The target is an N-acyltransferase from Pontimonas, or possibly one domain of it: MNLRWENKALEQCTPGEVLAFSKLRTDVFFLEQHITEEEIDRFDFDPQTRHIWCVEDDRVIGYVRVVHNDEPATEDLGVTTSIGRLVVDAHYRGAGIARGLMTRAIDHVDPSPVVLHAQTYIQDFYASLGFEPFGDVFDEAGIDHVRMIRPARQTPQ

The starting binder is a nanobody (VHH) of 122 residues: QVQLQESGGGLVQAGGSLRLSCAASGRTSSIRIAGWFRQAPGKEREFVAAVFGSGGDTYNADSVKGRFTISRDNAKNTVSLQMNSLKPEDTAVYYCAAYGPAPTATEPGEYWGQGTQVTVSS

Backbone model:
Amino acid sequence: MNLRWENKALEQCTPGEVLAFSKLRTDVFFLEQHITEEEIDRFDFDPQTRHIWCVEDDRVIGYVRVVHNDEPATEDLGVTTSIGRLVVDAHYRGAGIARGLMTRAIDHVDPSPVVLHAQTYIQDFYASLGFEPFGDVFDEAGIDHVRMIRPARQTPQ
Amino acid sequence: QVQLQESGGGLVQAGGSLRLSCAASGRTSSIRIAGWFRQAPGKEREFVAAVFGSGGDTYNADSVKGRFTISRDNAKNTVSLQMNSLKPEDTAVYYCAAYGPAPTATEPGEYWGQGTQVTVSS
Repeated sequence: MNLRWENKALEQCTPGEVLAFSKLRTDVFFLEQHITEEEIDRFDFDPQTRHIWCVEDDRVIGYVRVVHNDEPATEDLGVTTSIGRLVVDAHYRGAGIARGLMTRAIDHVDPSPVVLHAQTYIQDFYASLGFEPFGDVFDEAGIDHVRMIRPARQTPQ
Repeated sequence: QVQLQESGGGLVQAGGSLRLSCAASGRTSSIRIAGWFRQAPGKEREFVAAVFGSGGDTYNADSVKGRFTISRDNAKNTVSLQMNSLKPEDTAVYYCAAYGPAPTATEPGEYWGQGTQVTVSS
């Protein structure tokens, strides 16, 4: 595979790029997973949001975003940075794309702590990246989720 | 199955110090994260500080950074919050919280103490 990786704020994206990763998100979350909740939300318009995606043969095949929320929920332990909307094209699953996206998101966030809301069936994947579950299972978009946190990385020097 | 009991609250003048303690009892073997929250009158409960794993990694809310220090003593099953340079805006009921593995049908994933009052006079 000949992969290209991008990490951009909205203002750095072309209209074509925004349409391409948004199409991947809606193809998976709306059409494949049948989620009925808002997919494009206020964070997609926020200049602090980082859009991170993977391209193969001019196709967006994976996406993740890093968002900053100055008013985080108490249940998120006051952490203002979160990762969400992780998605990989069905034909590319099992090829390490999700790990590549998450690694780049984590590199962008470090050394700050970061939270995510994990669908319960994929907790082990996030655990392998240093996330720990906490709190009760909750429903989000009709799917069971658990909160997970990766603690602040200590600066060794 | 886990009980948390706070202690150390009270009345203190601005600029003073207090140390809160939270003792955990019951089935404490799987507590992964422990922390402190607070709630002032008329406000939402807010995060103060957390400690992860066996006490190595900690995280403080911005409003208390440099003034509050959380620590965990696994031998005593306690979590402490050292509060220095206290301000009137730190006045609140302080709650200890503990988080274990994902919940089961009969056991929750989080536990709360009953709270201890901290009052900082100006």

Numbering runs sequentially along each chain rather than following an antibody scheme. Every structure and every effect on binding described here is computed, not measured.

The site combines the target's loop residues T74, L77, G78, V79, P113, F134 to D136 and P151 with the strand residue I149. From the binder's framework, F37 rests on T74 and L77, F47 covers L77 and G78, and R45 makes a backbone hydrogen bond to T74. The binder's CDR1 places I33 on F134, and its CDR2 supplies F52, D57 and Y59. Its CDR3 brings Y99 against L77, F134 and G135, and both G109 and E110 close to D136.

Each mutant is compared with the parent, the best design so far. All changes are in the binder.

Is a mutant with F52I, Y59K and P103N predicted to bind more tightly than the parent? No, far more weakly. In the parent's CDR2, F52 lies on the target's I149 and P151, while Y59 rests on V79 and P113 and hydrogen-bonds to the backbone of G78. P103, in CDR3, only grazes the target's V137. The mutant cannot be placed reliably on the target, so its contacts are unknown. Losing two aromatic rings is a plausible cause, but the three changes cannot be separated.

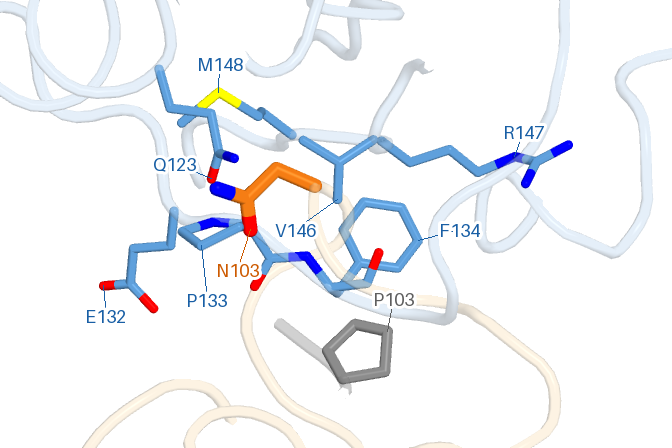
P103N near the target's E132, P133 and F134, with the mutant laid onto the parent's pose, the old side chain gray, the new one orange and target residues blue. Throughout, dashed lines are the polar contacts of just the one model drawn; some don't hold up in repeat predictions, and the text doesn't count them.

Does Y99T sacrifice predicted binding strength? Yes, a great deal, and no dependable pose remains. The tyrosine in CDR3 bridges the target's L77 and its F134 and G135, two segments far apart in sequence. Threonine keeps a hydroxyl but is probably too short to span that surface.

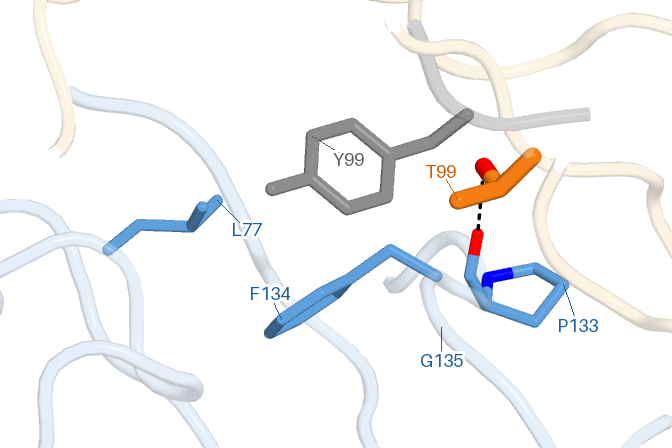
Y99T beside the target's L77, F134 and G135.

Is the combination of R32N, Y59K and Y99F a modelled improvement or a regression? A large regression, with no trustworthy pose. R32, in CDR1, only brushes the target's E132, and phenylalanine preserves the ring at binder position 99. Suspicion falls on the lysine, which would bring a charge to the target's nonpolar V79 and P113, though this mutant does not isolate it.

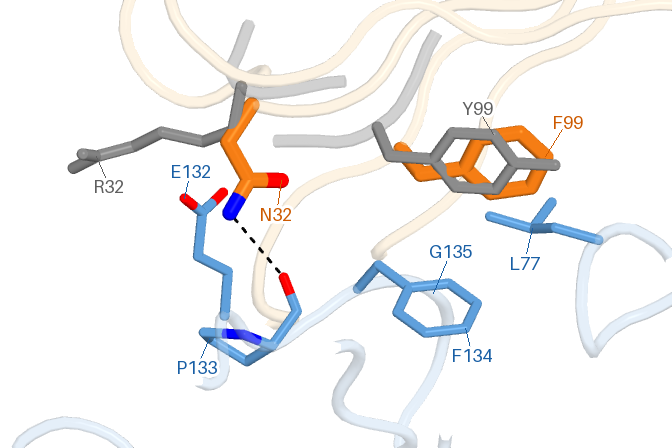
Y99F and R32N with the target's L77 and E132 to G135.

With Y59F alone, would the binder be expected to hold the target more firmly? No, less firmly. The change removes only the hydroxyl, the likely donor to the backbone of the target's G78. Perhaps this ring needs that bond to sit well on V79 and P113, but the mutant's pose is too uncertain to tell.

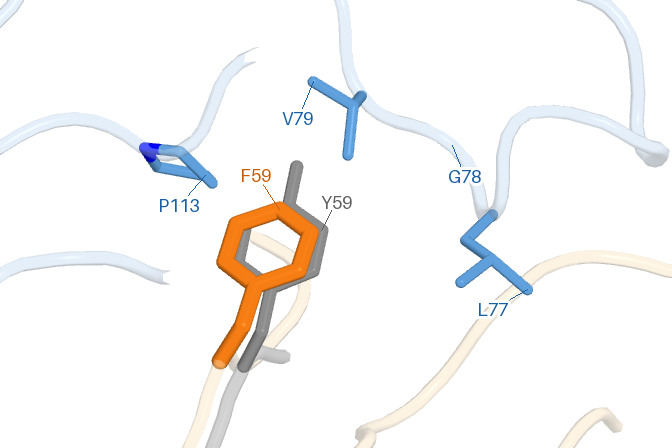
Y59F beside the target's L77, G78, V79 and P113.

Does a mutant carrying I33A, Y99W and G109D show enhanced computed affinity? No, it is greatly diminished, and the binding geometry is uncertain. Alanine offers less to the target's F134 than isoleucine does, and tryptophan may crowd the space by L77. Aspartate replaces a CDR3 glycine that makes a backbone hydrogen bond to the target's D136, bringing two acids together. Any of these could be responsible.

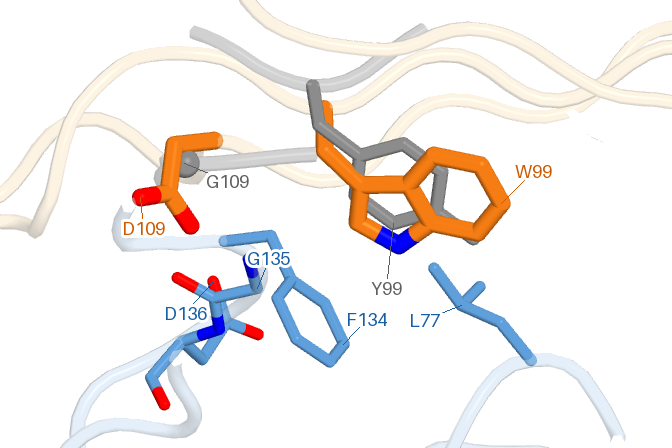
Y99W and G109D with the target's L77, F134, G135 and D136.

Do R32A, I33V and F52S bring a predicted gain of affinity? No, they reduce it sharply, leaving no reliable pose. All three side chains shrink: the binder's R32 near the target's E132, its I33 on F134, and its F52 on I149 and P151. The loss of nonpolar surface may be the cause, with no one change singled out.

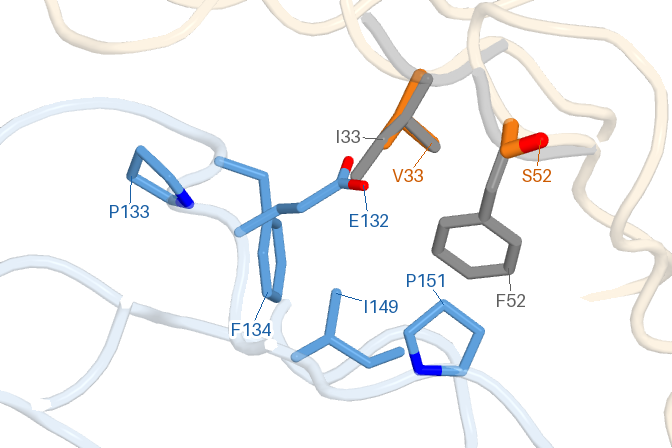
I33V and F52S near the target's F134, I149 and P151, with the mutant laid onto the parent's pose.

Is binding modelled to be tighter with Y99R, G100S and E110Y, all in CDR3? No, it is much weaker, and the mutant settles into no convincing position. The parent's G100 has no consistent contact, and replacing its E110 removes a negative charge near the target's D136, which ought to help. Arginine, however, puts a charge where a ring lay on the target's L77 and F134, and that may outweigh any benefit.

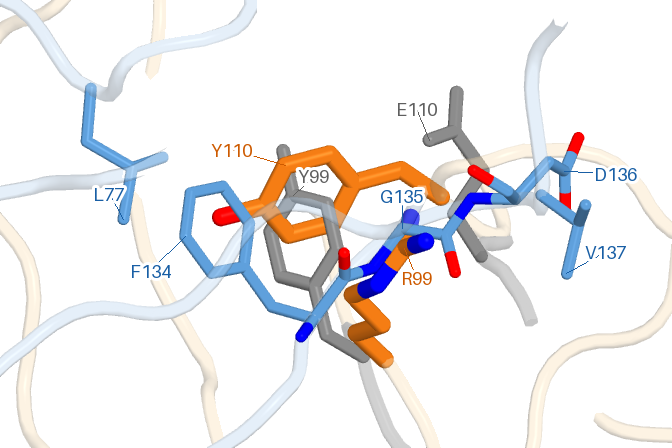
Y99R and E110Y by the target's L77 and F134 to V137, with the mutant laid onto the parent's pose.

Do P101A, A105R and E110T sacrifice computed binding strength? No, strength improves greatly, and this mutant becomes the parent. In CDR3, neither P101 nor A105 had a lasting contact. Now A101 rests on the target's P133, as does the binder's R32. R105 lies along the target's V137, F138, D139 and D144, forming salt bridges with both aspartates. T110 replaces the like-charge encounter with the target's D136 by a backbone hydrogen bond. Adding a positive charge and removing a negative one both seem suited to this acidic stretch, though the credit belongs to the three changes together.

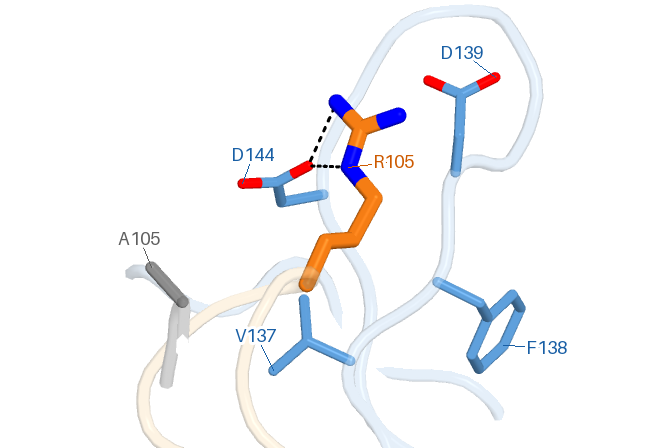
A105R with the target's V137, F138, D139 and D144, the old binder laid onto the new pose.

In predicted binding, is G100T an improvement or a regression? An improvement, and it is carried forward. In the current parent this CDR3 position forms a backbone-to-backbone hydrogen bond with the target's G135. Threonine keeps that bond and adds no contact, while the binder's F37 loses touch with the target's L77. The contacts do not explain the gain, though a residue less flexible than glycine may steady the loop.

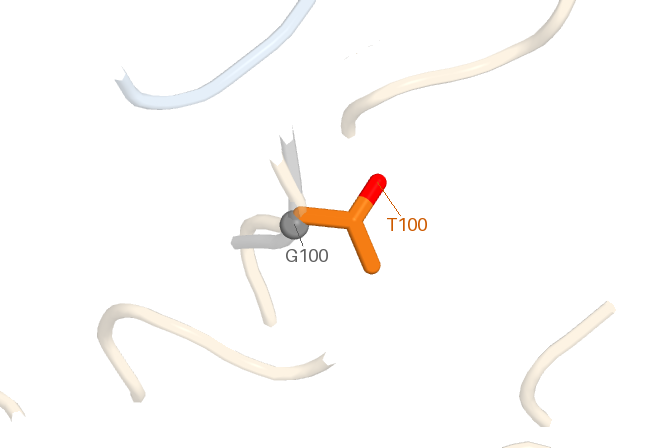
G100T, with no target residue close enough to be drawn.

Would F52L, D57I and Y99F give a firmer modelled hold? No, about as firm as before, so the parent stays. L52 keeps the target's P151 but gives up I149, and I57 touches P151 just as the aspartate does. F99 retains the target's L77 and F134 and regains G135, which the tyrosine no longer reaches in this parent. The binder's R45 also recovers its backbone hydrogen bond to T74. Small gains and losses may cancel, but the hydroxyl at position 99 looks dispensable.

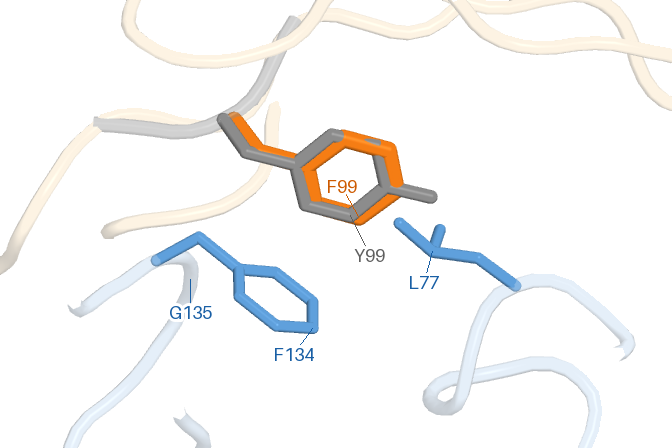
Y99F against the target's L77, F134 and G135.

Does D57I by itself enhance predicted affinity? No, affinity is comparable, and the change is left behind. Both side chains at this CDR2 position rest on the target's P151. Since an acid and a hydrocarbon do equally well, the contact seems to make few chemical demands.

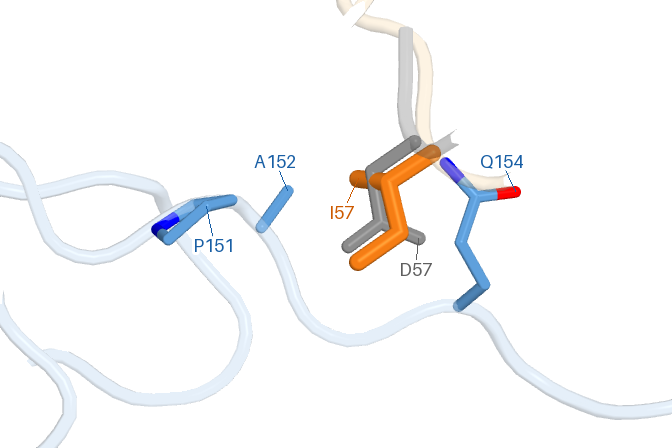
D57I near the target's P151, A152 and Q154.

Are Y59M, Y99F and P103R together expected to raise affinity? Yes, it improves, and this mutant becomes the parent. M59 gives up the tyrosine's contacts with the target's G78 and V79, including the hydrogen bond, but keeps P113 and reaches I149. That bond is therefore not essential, and a flexible nonpolar chain may find a fit that phenylalanine cannot. F99 again adds the target's G135, R103 skims V137 as the proline did, and the binder's A102 now rests on D136. The gain cannot be assigned to any one change.

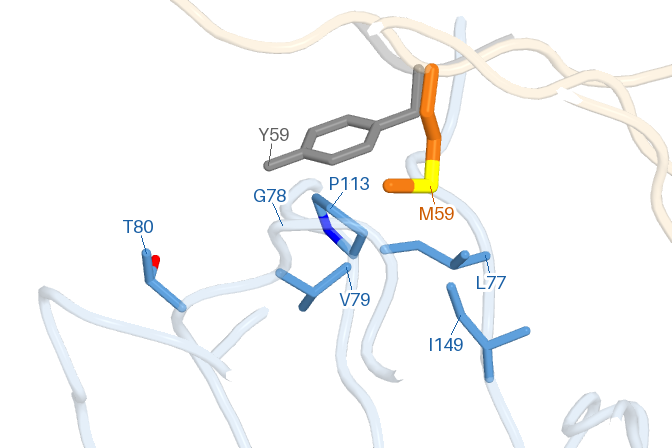
Y59M among the target's L77 to T80, P113 and I149.

Is the I33F mutant computed to bind more tightly? No, binding is weaker. In the parent, this CDR1 isoleucine touches the target's L77 and F134. Phenylalanine adds E132 and I149, and the binder's R32 and R103 gain salt bridges to the target's E132 and D124, respectively. Yet the binder's F99 loses L77 and G135, and its F47 loses G78. The larger ring appears to disturb neighbouring contacts that matter more than those it adds.

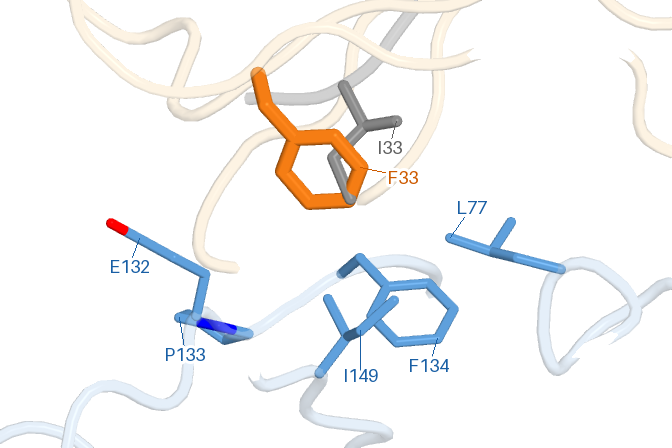
I33F with the target's L77, E132, P133, F134 and I149.

Does F99P cost predicted binding strength? Yes, a large amount. Proline keeps only the target's F134, letting go of L77 and G135, and the binder's T110 loses its hydrogen bonds to D136. The compact residue apparently cannot span the patch, and its constrained backbone may also reshape CDR3.

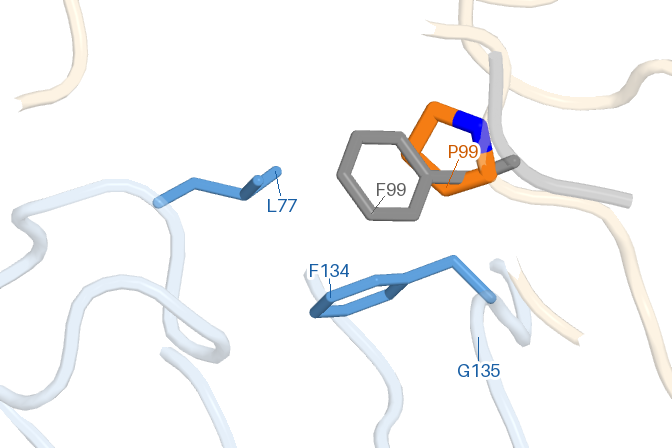
F99P beside the target's L77, F134 and G135.

Do F99L, T100V and G109S make for a modelled improvement or a regression? A large regression, with no credible pose. Leucine replaces the ring lying on the target's L77, F134 and G135. The other two changes fall on CDR3 residues that make backbone hydrogen bonds, T100 to the target's G135 and G109 to its D136. Poorer packing or an altered loop shape could each account for the loss.

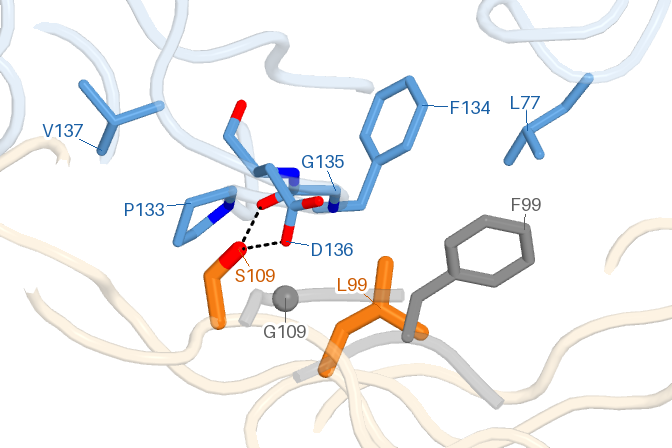
F99L and G109S with the target's L77 and P133 to V137.

The best design carries Y59M, Y99F, G100T, P101A, P103R, A105R and E110T. It is predicted to bind far better than the starting nanobody, with a confidently modelled interface.

Its sequence is: QVQLQESGGGLVQAGGSLRLSCAASGRTSSIRIAGWFRQAPGKEREFVAAVFGSGGDTMNADSVKGRFTISRDNAKNTVSLQMNSLKPEDTAVYYCAAFTAARTRTEPGTYWGQGTQVTVSS

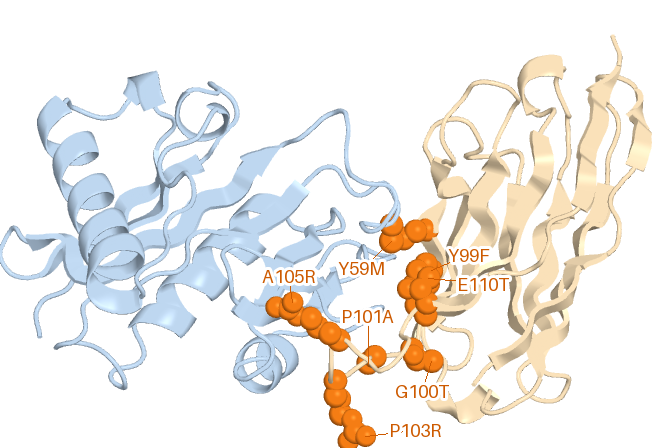
The final complex, with the target pale blue, the binder pale orange and side chains that differ from the start as orange spheres.

The predictions favor a binder that covers the target's L77 and F134 with phenylalanine or tyrosine at position 99, beside a moderately sized isoleucine at 33. The framework's F37, R45 and F47, never varied here, hold the target's loop from T74 to G78. In CDR2, the favored designs keep nonpolar side chains over the target's P113, I149 and P151: phenylalanine or perhaps leucine at 52, and methionine or tyrosine at 59. Position 57 accepts aspartate or isoleucine.

Along the target's acidic stretch, the predictions favor a CDR3 that pairs backbone with G135 through T100 and A102, meets D136 with G109 and a neutral T110, and offers R105 to D139 and D144. They argue against threonine or proline at 99, phenylalanine at 33 or 59 and, less certainly, lysine at 59 or an acid beside the target's D136.